# Nanobody variants against ribosomal protein bL21

Target, large ribosomal subunit protein bL21 from bacteria: MYAVIKTGGKQYRVAEGQILRVEKIEGAAEGSNVEFAEVLLVGKEGETTVGTPVVAGAKVTAEVVKQGRGRKIEIIKFRRRKHSRKHQGHRQHFTEIKISSISA

Starting nanobody, numbered sequentially along the chain: EVQVVESGGGLVQPGGSLRLSCAASGFSSGYIISRIGWYRQAPGNQHERVAIIDSGGSTDYPDSVKGRFTISRDNAKNTGYLQMNSLKSEDTAVYYCAAHVVGKYKITYWGQGTQVTVSS

Computed backbone of the complex, before any changes:
Amino acid sequence: MYAVIKTGGKQYRVAEGQILRVEKIEGAAEGSNVEFAEVLLVGKEGETTVGTPVVAGAKVTAEVVKQGRGRKIEIIKFRRRKHSRKHQGHRQHFTEIKISSISA
Amino acid sequence: EVQVVESGGGLVQPGGSLRLSCAASGFSSGYIISRIGWYRQAPGNQHERVAIIDSGGSTDYPDSVKGRFTISRDNAKNTGYLQMNSLKSEDTAVYYCAAHVVGKYKITYWGQGTQVTVSS
């Protein structure tokens, strides 16, 4: 079984036990659990349930593994600082999660 | 940032009482604590839920603690309490508070745990 969830404006295909990095989830401390209700699709044994826009009653629960910072955006780093903008602070923050369950 | 902190654990004799506290703080505007729960884990065992209280004061307990444990909350202080009476050696465990928070996301925050030891 797998699902497609939407969080932070992005979509992710997920399965139980999978570890992935998603757009930062504000307030999510390491070891906390997050429930995702925006489930766009659930795939199970050759069947696909497509949401309109979400699959009603479906949810995905995940454990927060860590909050972190991604790699600096290299294009922004090489841009001119002509307008007093600095290259520091261009790292993309992420939340790393482990999928605990998919309920449909 | 968000913190959930337990206190009130310790060593107590069988038949004694303890009161645990769970203070939750650091939440963003727009989030509320929908439920406070107490869970315990003894060595070699899985987590056992021992009490839940929702924001309206409705409670739930498993048979193992019903009549002996009482959960309460102070919504103004974002604090939950667990009164544990008639303690038995079987109640020895690490007790964890969970704050179930609802806002943009549904997030459960866990404290680091407080040890309760029931022993003569």
């Amino acid at each position: 079984m797998y699902a497609v969830i939407k969080t932070g404006g992005k979509q992710y295909r997920v399965a139980e036990g999978q570890i992935l990095r998603v757009e930062k989830i504000e307030g999510a401390a390491e070891g906390s659990n997050v429930e995702f209700a925006e489930v766009l699709l659930v795939g199970k044994e050759g069947e696909t349930t497509v949401g309109t826009p979400v699959v009603a009653g479906a949810k995905v629960t995940a454990e927060v593994v860590k909050q972190g910072r991604g790699r600096k955006i290299e294009i922004i780093k090489f841009r001119r600082r002509k307008h007093s903008r600095k290259h520091q602070g261009h790292r993309q923050h992420f939340t790393e999660i482990k999928i605990s369950s998919i309920s449909a | 940032e968000v913190q959930v902190v337990e206190s009130g654990g310790g060593l107590v004799q069988p038949g004694g009482s303890l009161r645990l506290s769970c203070a939750a703080s650091g939440f963003s505007s727009g989030y509320i604590i929908s439920r406070i729960g107490w869970y315990r884990q003894a060595p070699g065992n899985q987590h056992e839920r021992v009490a839940i209280i929702d924001s309206g004061g409705s409670t739930d307990y498993p048979d193992s603690v019903k009549g002996r444990f009482t959960i309460s909350r102070d919504n103004a202080k974002n604090t939950g309490y667990l009164q544990m009476n008639s303690l038995k050696s079987e109640d020895t465990a690490v007790y964890y508070c969970a704050a179930h928070v609802v806002g943009k996301y549904k997030i459960t925050y866990w404290g680091q745990g407080t040890q309760v030891t029931v022993s003569s």

All structures and binding effects described here are computed rather than measured.

## The CDR3 strand and nearby CDR1

Y31->L + Y105->R + I107->L + Y109->F: keep or toss? The template, meaning the best design so far, is initially the starting nanobody. Its CDR1 residue Y31 grazes target E26. In CDR3, Y105 rests on target I25, and I107 on target A28 and V34. Y109 hydrogen-bonds to the target's G27 backbone and lies against G27, A29 and S32.

Result: Toss; predicted binding worsens sharply. The variant has no reliable bound position, and the four effects cannot be separated.

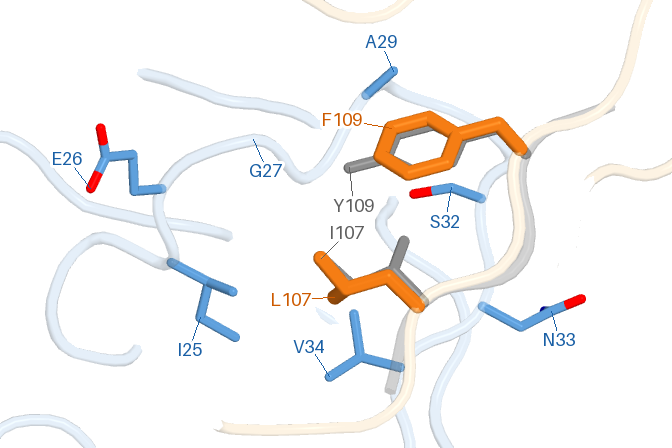
Y109->F and I107->L on the template's pose near target I25, G27 and V34, with old side chains gray, new ones orange and target residues blue. In every panel, a dashed line is a polar contact in that particular model; only those that persist from model to model count as bonds in the text.

How does Y31->F + Y105->S + T108->S + Y109->F look for binding? The three tyrosines meet the target's loop and S32, while binder T108 forms a backbone hydrogen bond with target N33.

Result: Poor; computed binding deteriorates greatly, and the pose is uncertain. Losing the ring at 105 or the hydrogen-bonding hydroxyl at 109 could contribute.

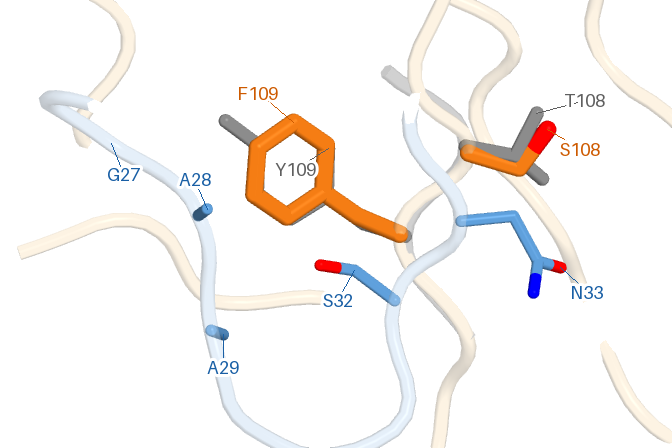
Y109->F and T108->S on the template's pose, near target G27, S32 and N33.

Is K106->I + I107->V + T108->K + Y109->R a downgrade from the template? Binder K106 lies against target E35, forming a salt bridge and a backbone hydrogen bond. The next three residues run along the same target strand and its loop.

Result: Yes, a large predicted downgrade, with no dependable pose. Isoleucine cannot form the salt bridge, though any of the replacements may matter.

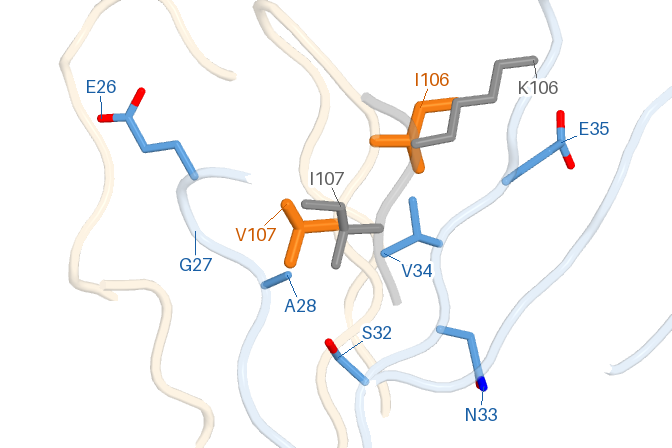
K106->I and I107->V on the template's pose, near target N33, V34 and E35.

True or false: Y105->R, replacing the ring that rests on target I25, changes binding very little?

Result: False; modelled binding deteriorates severely, and placement becomes uncertain. A flexible, charged side chain probably substitutes badly for an aromatic ring against nonpolar I25. This alone could account for the first variant's outcome.

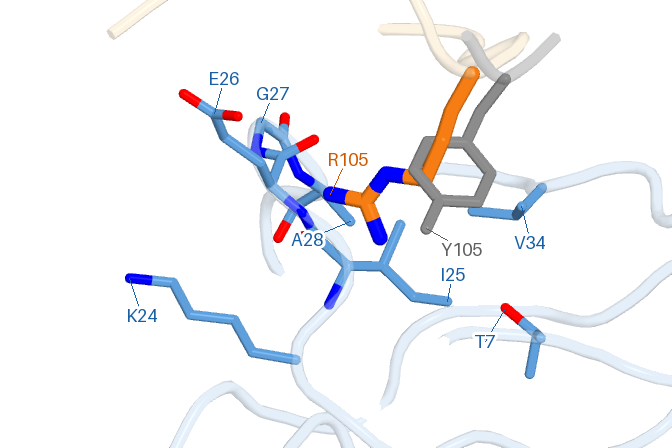
Y105->R on the template's pose, near target T7, K24 and I25.

S28->Y + Y105->T + T108->Q + Y109->T: keep or toss? Binder S28 has no lasting target contact, the tyrosines cover the target's loop, and T108 pairs with target N33.

Result: Toss; expected binding is far worse, without a trustworthy pose. Removing both rings plausibly strips away much of the packing surface.

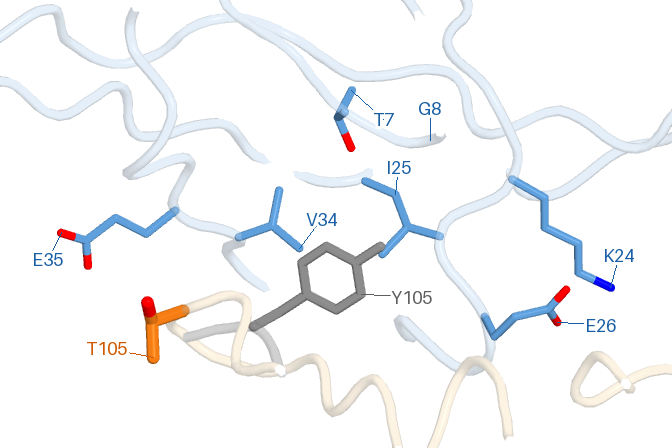
Y105->T near target T7, K24 and I25.

How does Y105->L + K106->E + I107->Q + Y109->F look? It alters the residues touching target I25, E35, V34 and G27, respectively.

Result: Poor; predicted binding falls steeply, and no clear pose emerges. Glutamate may repel target E35, and glutamine may suit a nonpolar spot badly, but neither effect is isolated.

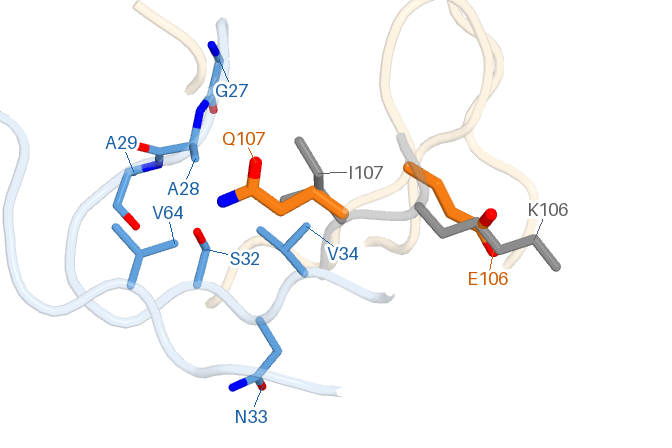
I107->Q and K106->E on the template's pose, near target A28, N33 and V34.

## CDR1 and the CDR3 contacts around position 107

Should S28->L be considered a downgrade? This CDR1 serine makes no persistent contact with the target.

Result: No, a predicted upgrade, and it becomes the template. L28 settles against target E26 and G27, while binder Y105 gains a hydrogen bond to target T7. Leucine's longer, nonpolar side chain likely covers loop surface that serine cannot reach.

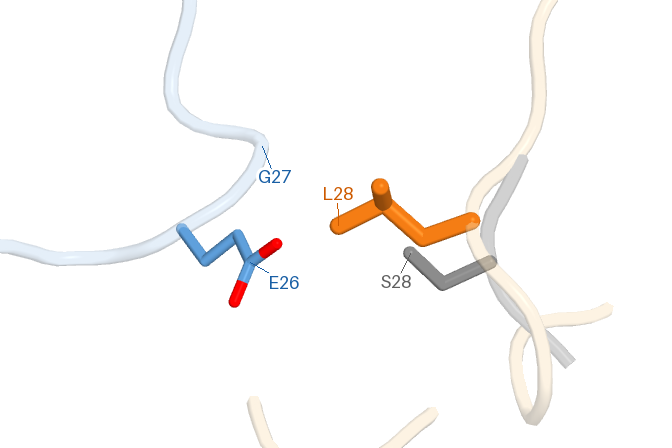
S28->L beside target E26 and G27.

True or false: L28->E + I107->F + T108->L + Y109->F makes little difference? In the template, L28 touches target E26 and G27, I107 sits on target V34, and T108 and Y109 hydrogen-bond to the target's backbone.

Result: False; computed binding is much weaker, with an unreliable pose. Charge repulsion near target E26 and crowding at binder position 107 are both possible causes.

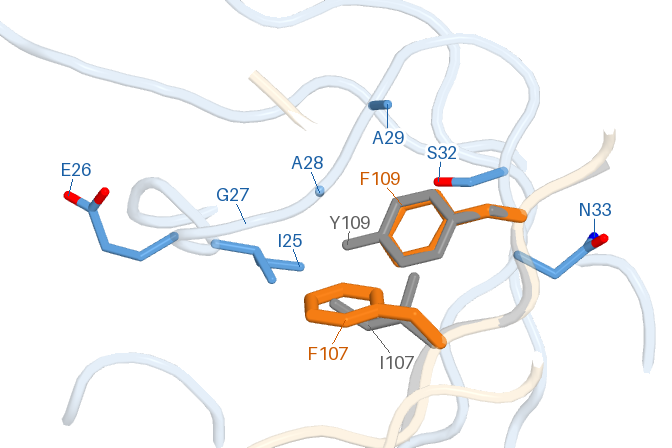
I107->F and Y109->F near target G27, A28 and S32.

I107->R, at the CDR3 residue resting on target V34: keep or toss?

Result: Toss; predicted binding drops greatly, and the nanobody cannot be placed with confidence. Arginine is probably too long and too polar for this site.

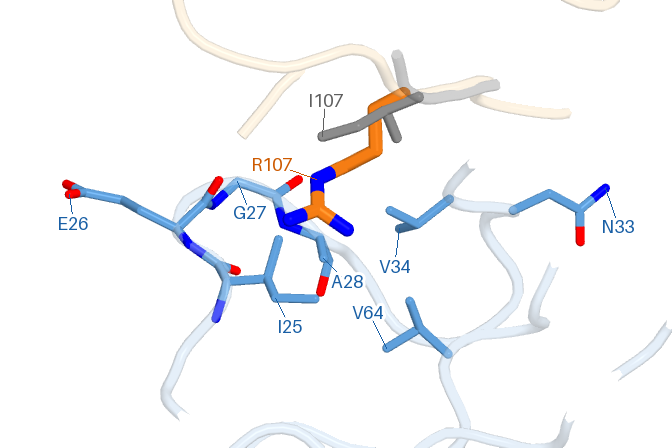
I107->R on the template's pose, near target I25, A28 and V34.

How does I33->L look for binding? This CDR1 isoleucine has no regular partner on the target.

Result: Promising; modelled binding improves, and L33 joins the template. Leucine has no regular partner either, so the contacts do not explain the gain.

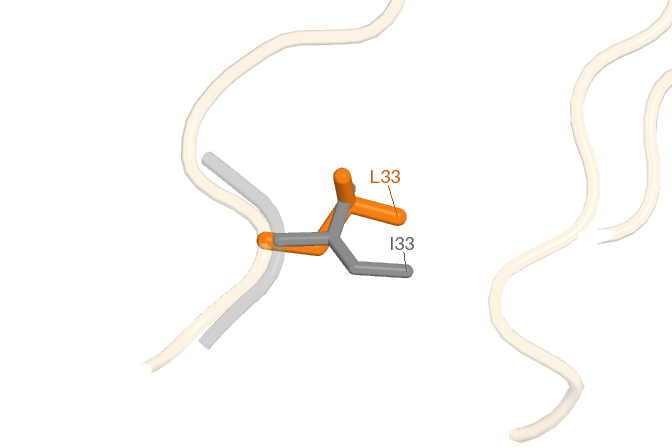
I33->L, with no target residue close enough to draw.

Is I107->S a downgrade? In this template, I107 only brushes target E26 to A28 and S32 to V34.

Result: Yes, a severe one in the prediction, leaving the pose unresolved. Even with light contacts, isoleucine may fill space between the target's loop and strand that small, polar serine leaves empty.

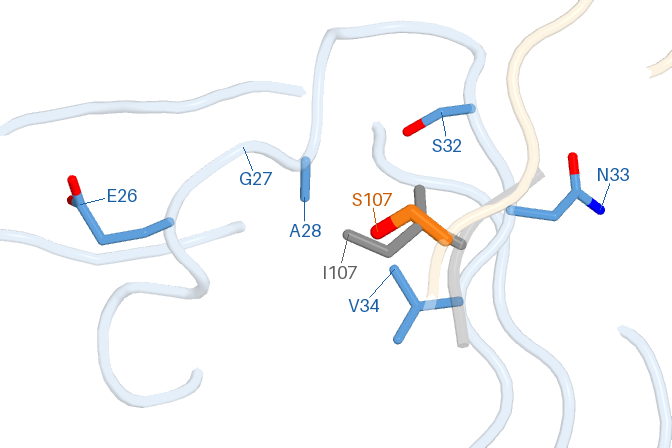
I107->S on the template's pose, near target A28, S32 and V34.

True or false: Y31->Q + S34->D + R35->K + H100->Y hardly changes binding? Binder Y31 grazes target E26, while S34 and R35 in CDR1 and H100 in CDR3 lack stable target contacts.

Result: False; predicted binding improves, and all four replacements enter the template. None of the new residues holds a target contact. Elsewhere, binder E1 now meets target A29 and binder I107 rests on target A28, while L28 loses touch with target G27. The benefit may come indirectly from altered seating, and no single replacement can be credited.

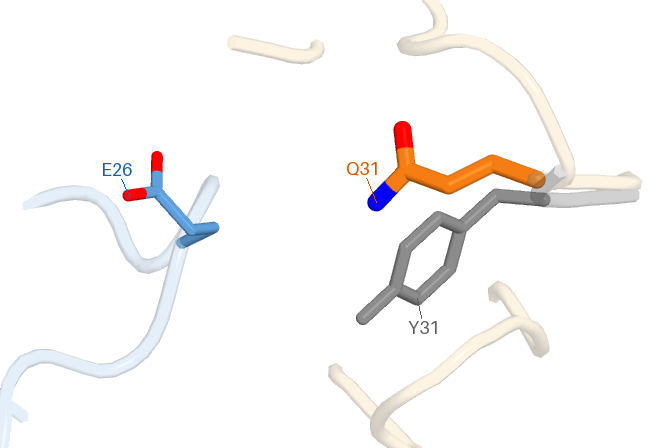
Y31->Q beside target E26.

I107->S, now that the template's isoleucine rests on target A28: keep or toss?

Result: Toss; expected binding again falls heavily, with no settled pose. The apparent need for nonpolar bulk here survives the changes elsewhere.

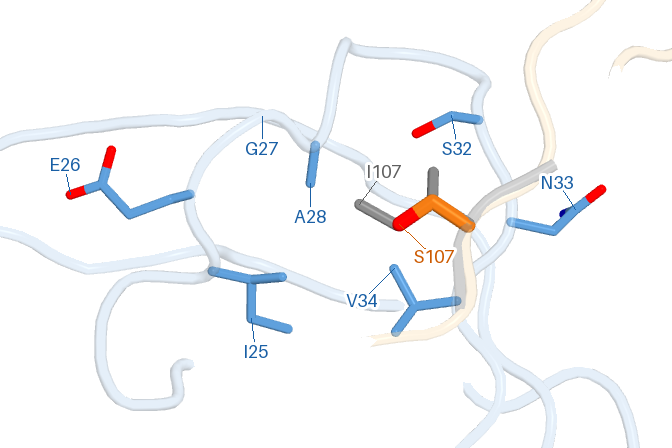
I107->S on the template's pose, near target I25, A28 and V34.

## Around the target's E26 loop

How does L28->K look? The template's CDR1 leucine lies against target E26.

Result: Poor; computed binding deteriorates. Lysine makes no lasting contact despite the opposite charge on E26, suggesting that nonpolar packing is worth more here than a possible salt bridge.

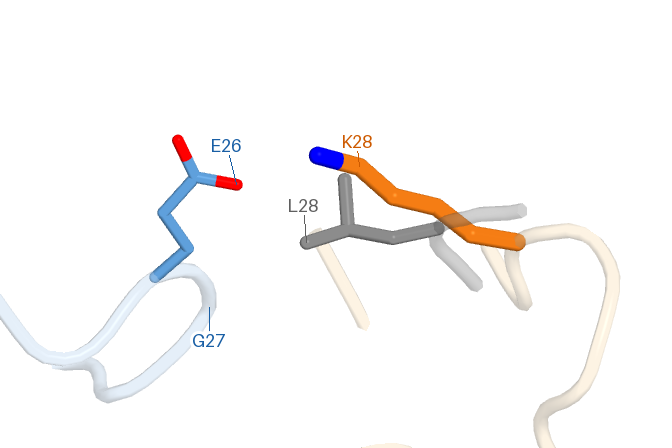
L28->K beside target E26 and G27.

Does Y105->F + I107->Y + T108->V + Y109->R count as a downgrade? The template's Y105 and I107 touch target I25 and A28, while T108 and Y109 hydrogen-bond to target N33 and G27.

Result: Yes, a major predicted downgrade, without a credible pose. Tyrosine may be too bulky at 107, and arginine removes the ring at 109, but their shares are unknown.

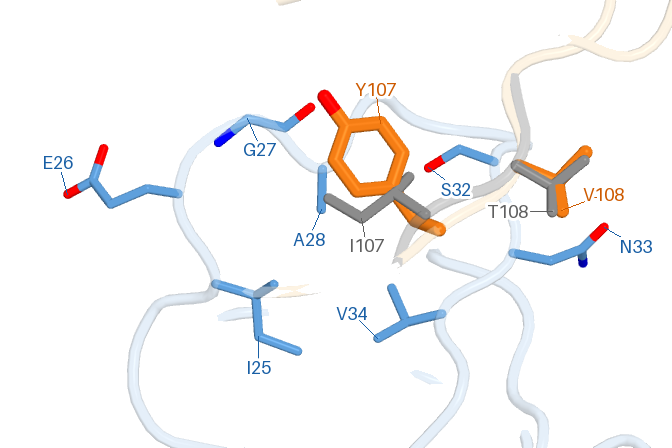
I107->Y and T108->V on the template's pose, near target A28, N33 and V34.

True or false: L28->T, at the leucine touching target E26, leaves binding much the same?

Result: False; modelled binding weakens. Threonine keeps no steady contact and, like the original serine, is probably too short to cover the loop.

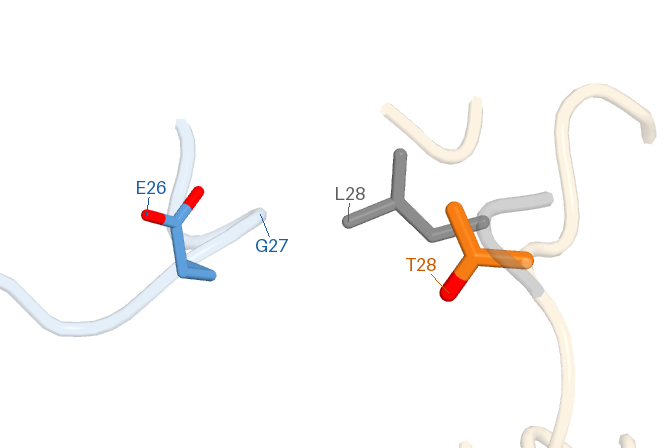
L28->T beside target E26 and G27.

L28->T + G30->S + K35->R + K104->R: keep or toss? Binder L28 touches target E26, whereas G30 and K35 in CDR1 and K104 in CDR3 have no consistent target partners.

Result: Toss; predicted binding worsens. None of the new residues engages the target steadily, and L28->T, already unfavorable alone, may explain the decline.

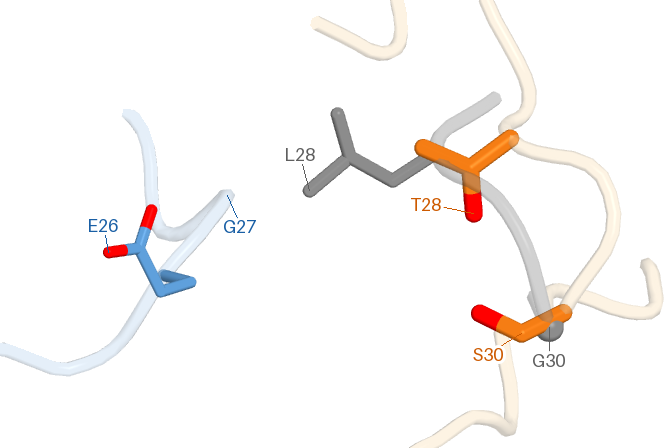
L28->T and G30->S near target E26 and G27.

## The whole interface

The best design carries S28->L + Y31->Q + I33->L + S34->D + R35->K + H100->Y. It has a confidently modelled interface and is predicted to bind far better than the start.

Final sequence: EVQVVESGGGLVQPGGSLRLSCAASGFLSGQILDKIGWYRQAPGNQHERVAIIDSGGSTDYPDSVKGRFTISRDNAKNTGYLQMNSLKSEDTAVYYCAAYVVGKYKITYWGQGTQVTVSS

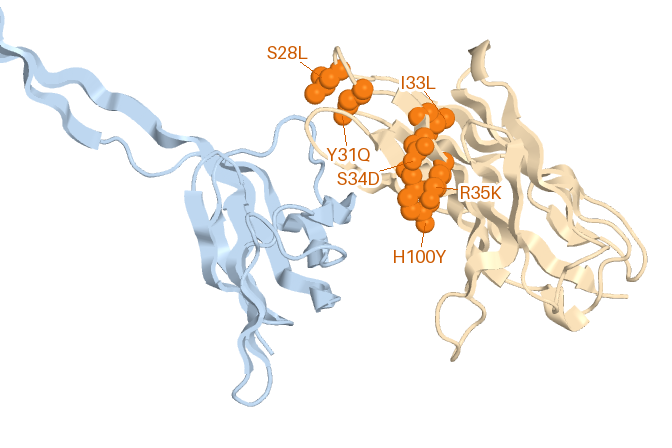
The final complex, with the target pale blue, the binder pale orange and side chains that differ from the start as orange spheres.

What does this target want from a binder? The predictions favor an intact CDR3 stretch from Y105 to W110. Binder K106 and T108 pair backbone to backbone with target E35 and N33, with K106 adding a salt bridge and W110 a further hydrogen bond to N33. Binder Y105, I107 and Y109 cover the adjoining target loop at I25, G27, A28 and A29.

Single replacements support aromatic tyrosine over arginine at binder position 105, and medium-sized, nonpolar isoleucine over arginine or serine at 107. The case for a positive charge at 106, threonine at 108 and a hydroxyl-bearing ring at 109 is less direct, since these change only in combinations, and W110 is never varied.

In CDR1, the predictions favor leucine at 28, packing against target E26, over serine, threonine or lysine. Other gains come from positions without steady target contacts. The main thing to avoid is disturbing binder positions 105 to 109, since every variant that does so is predicted to bind far worse.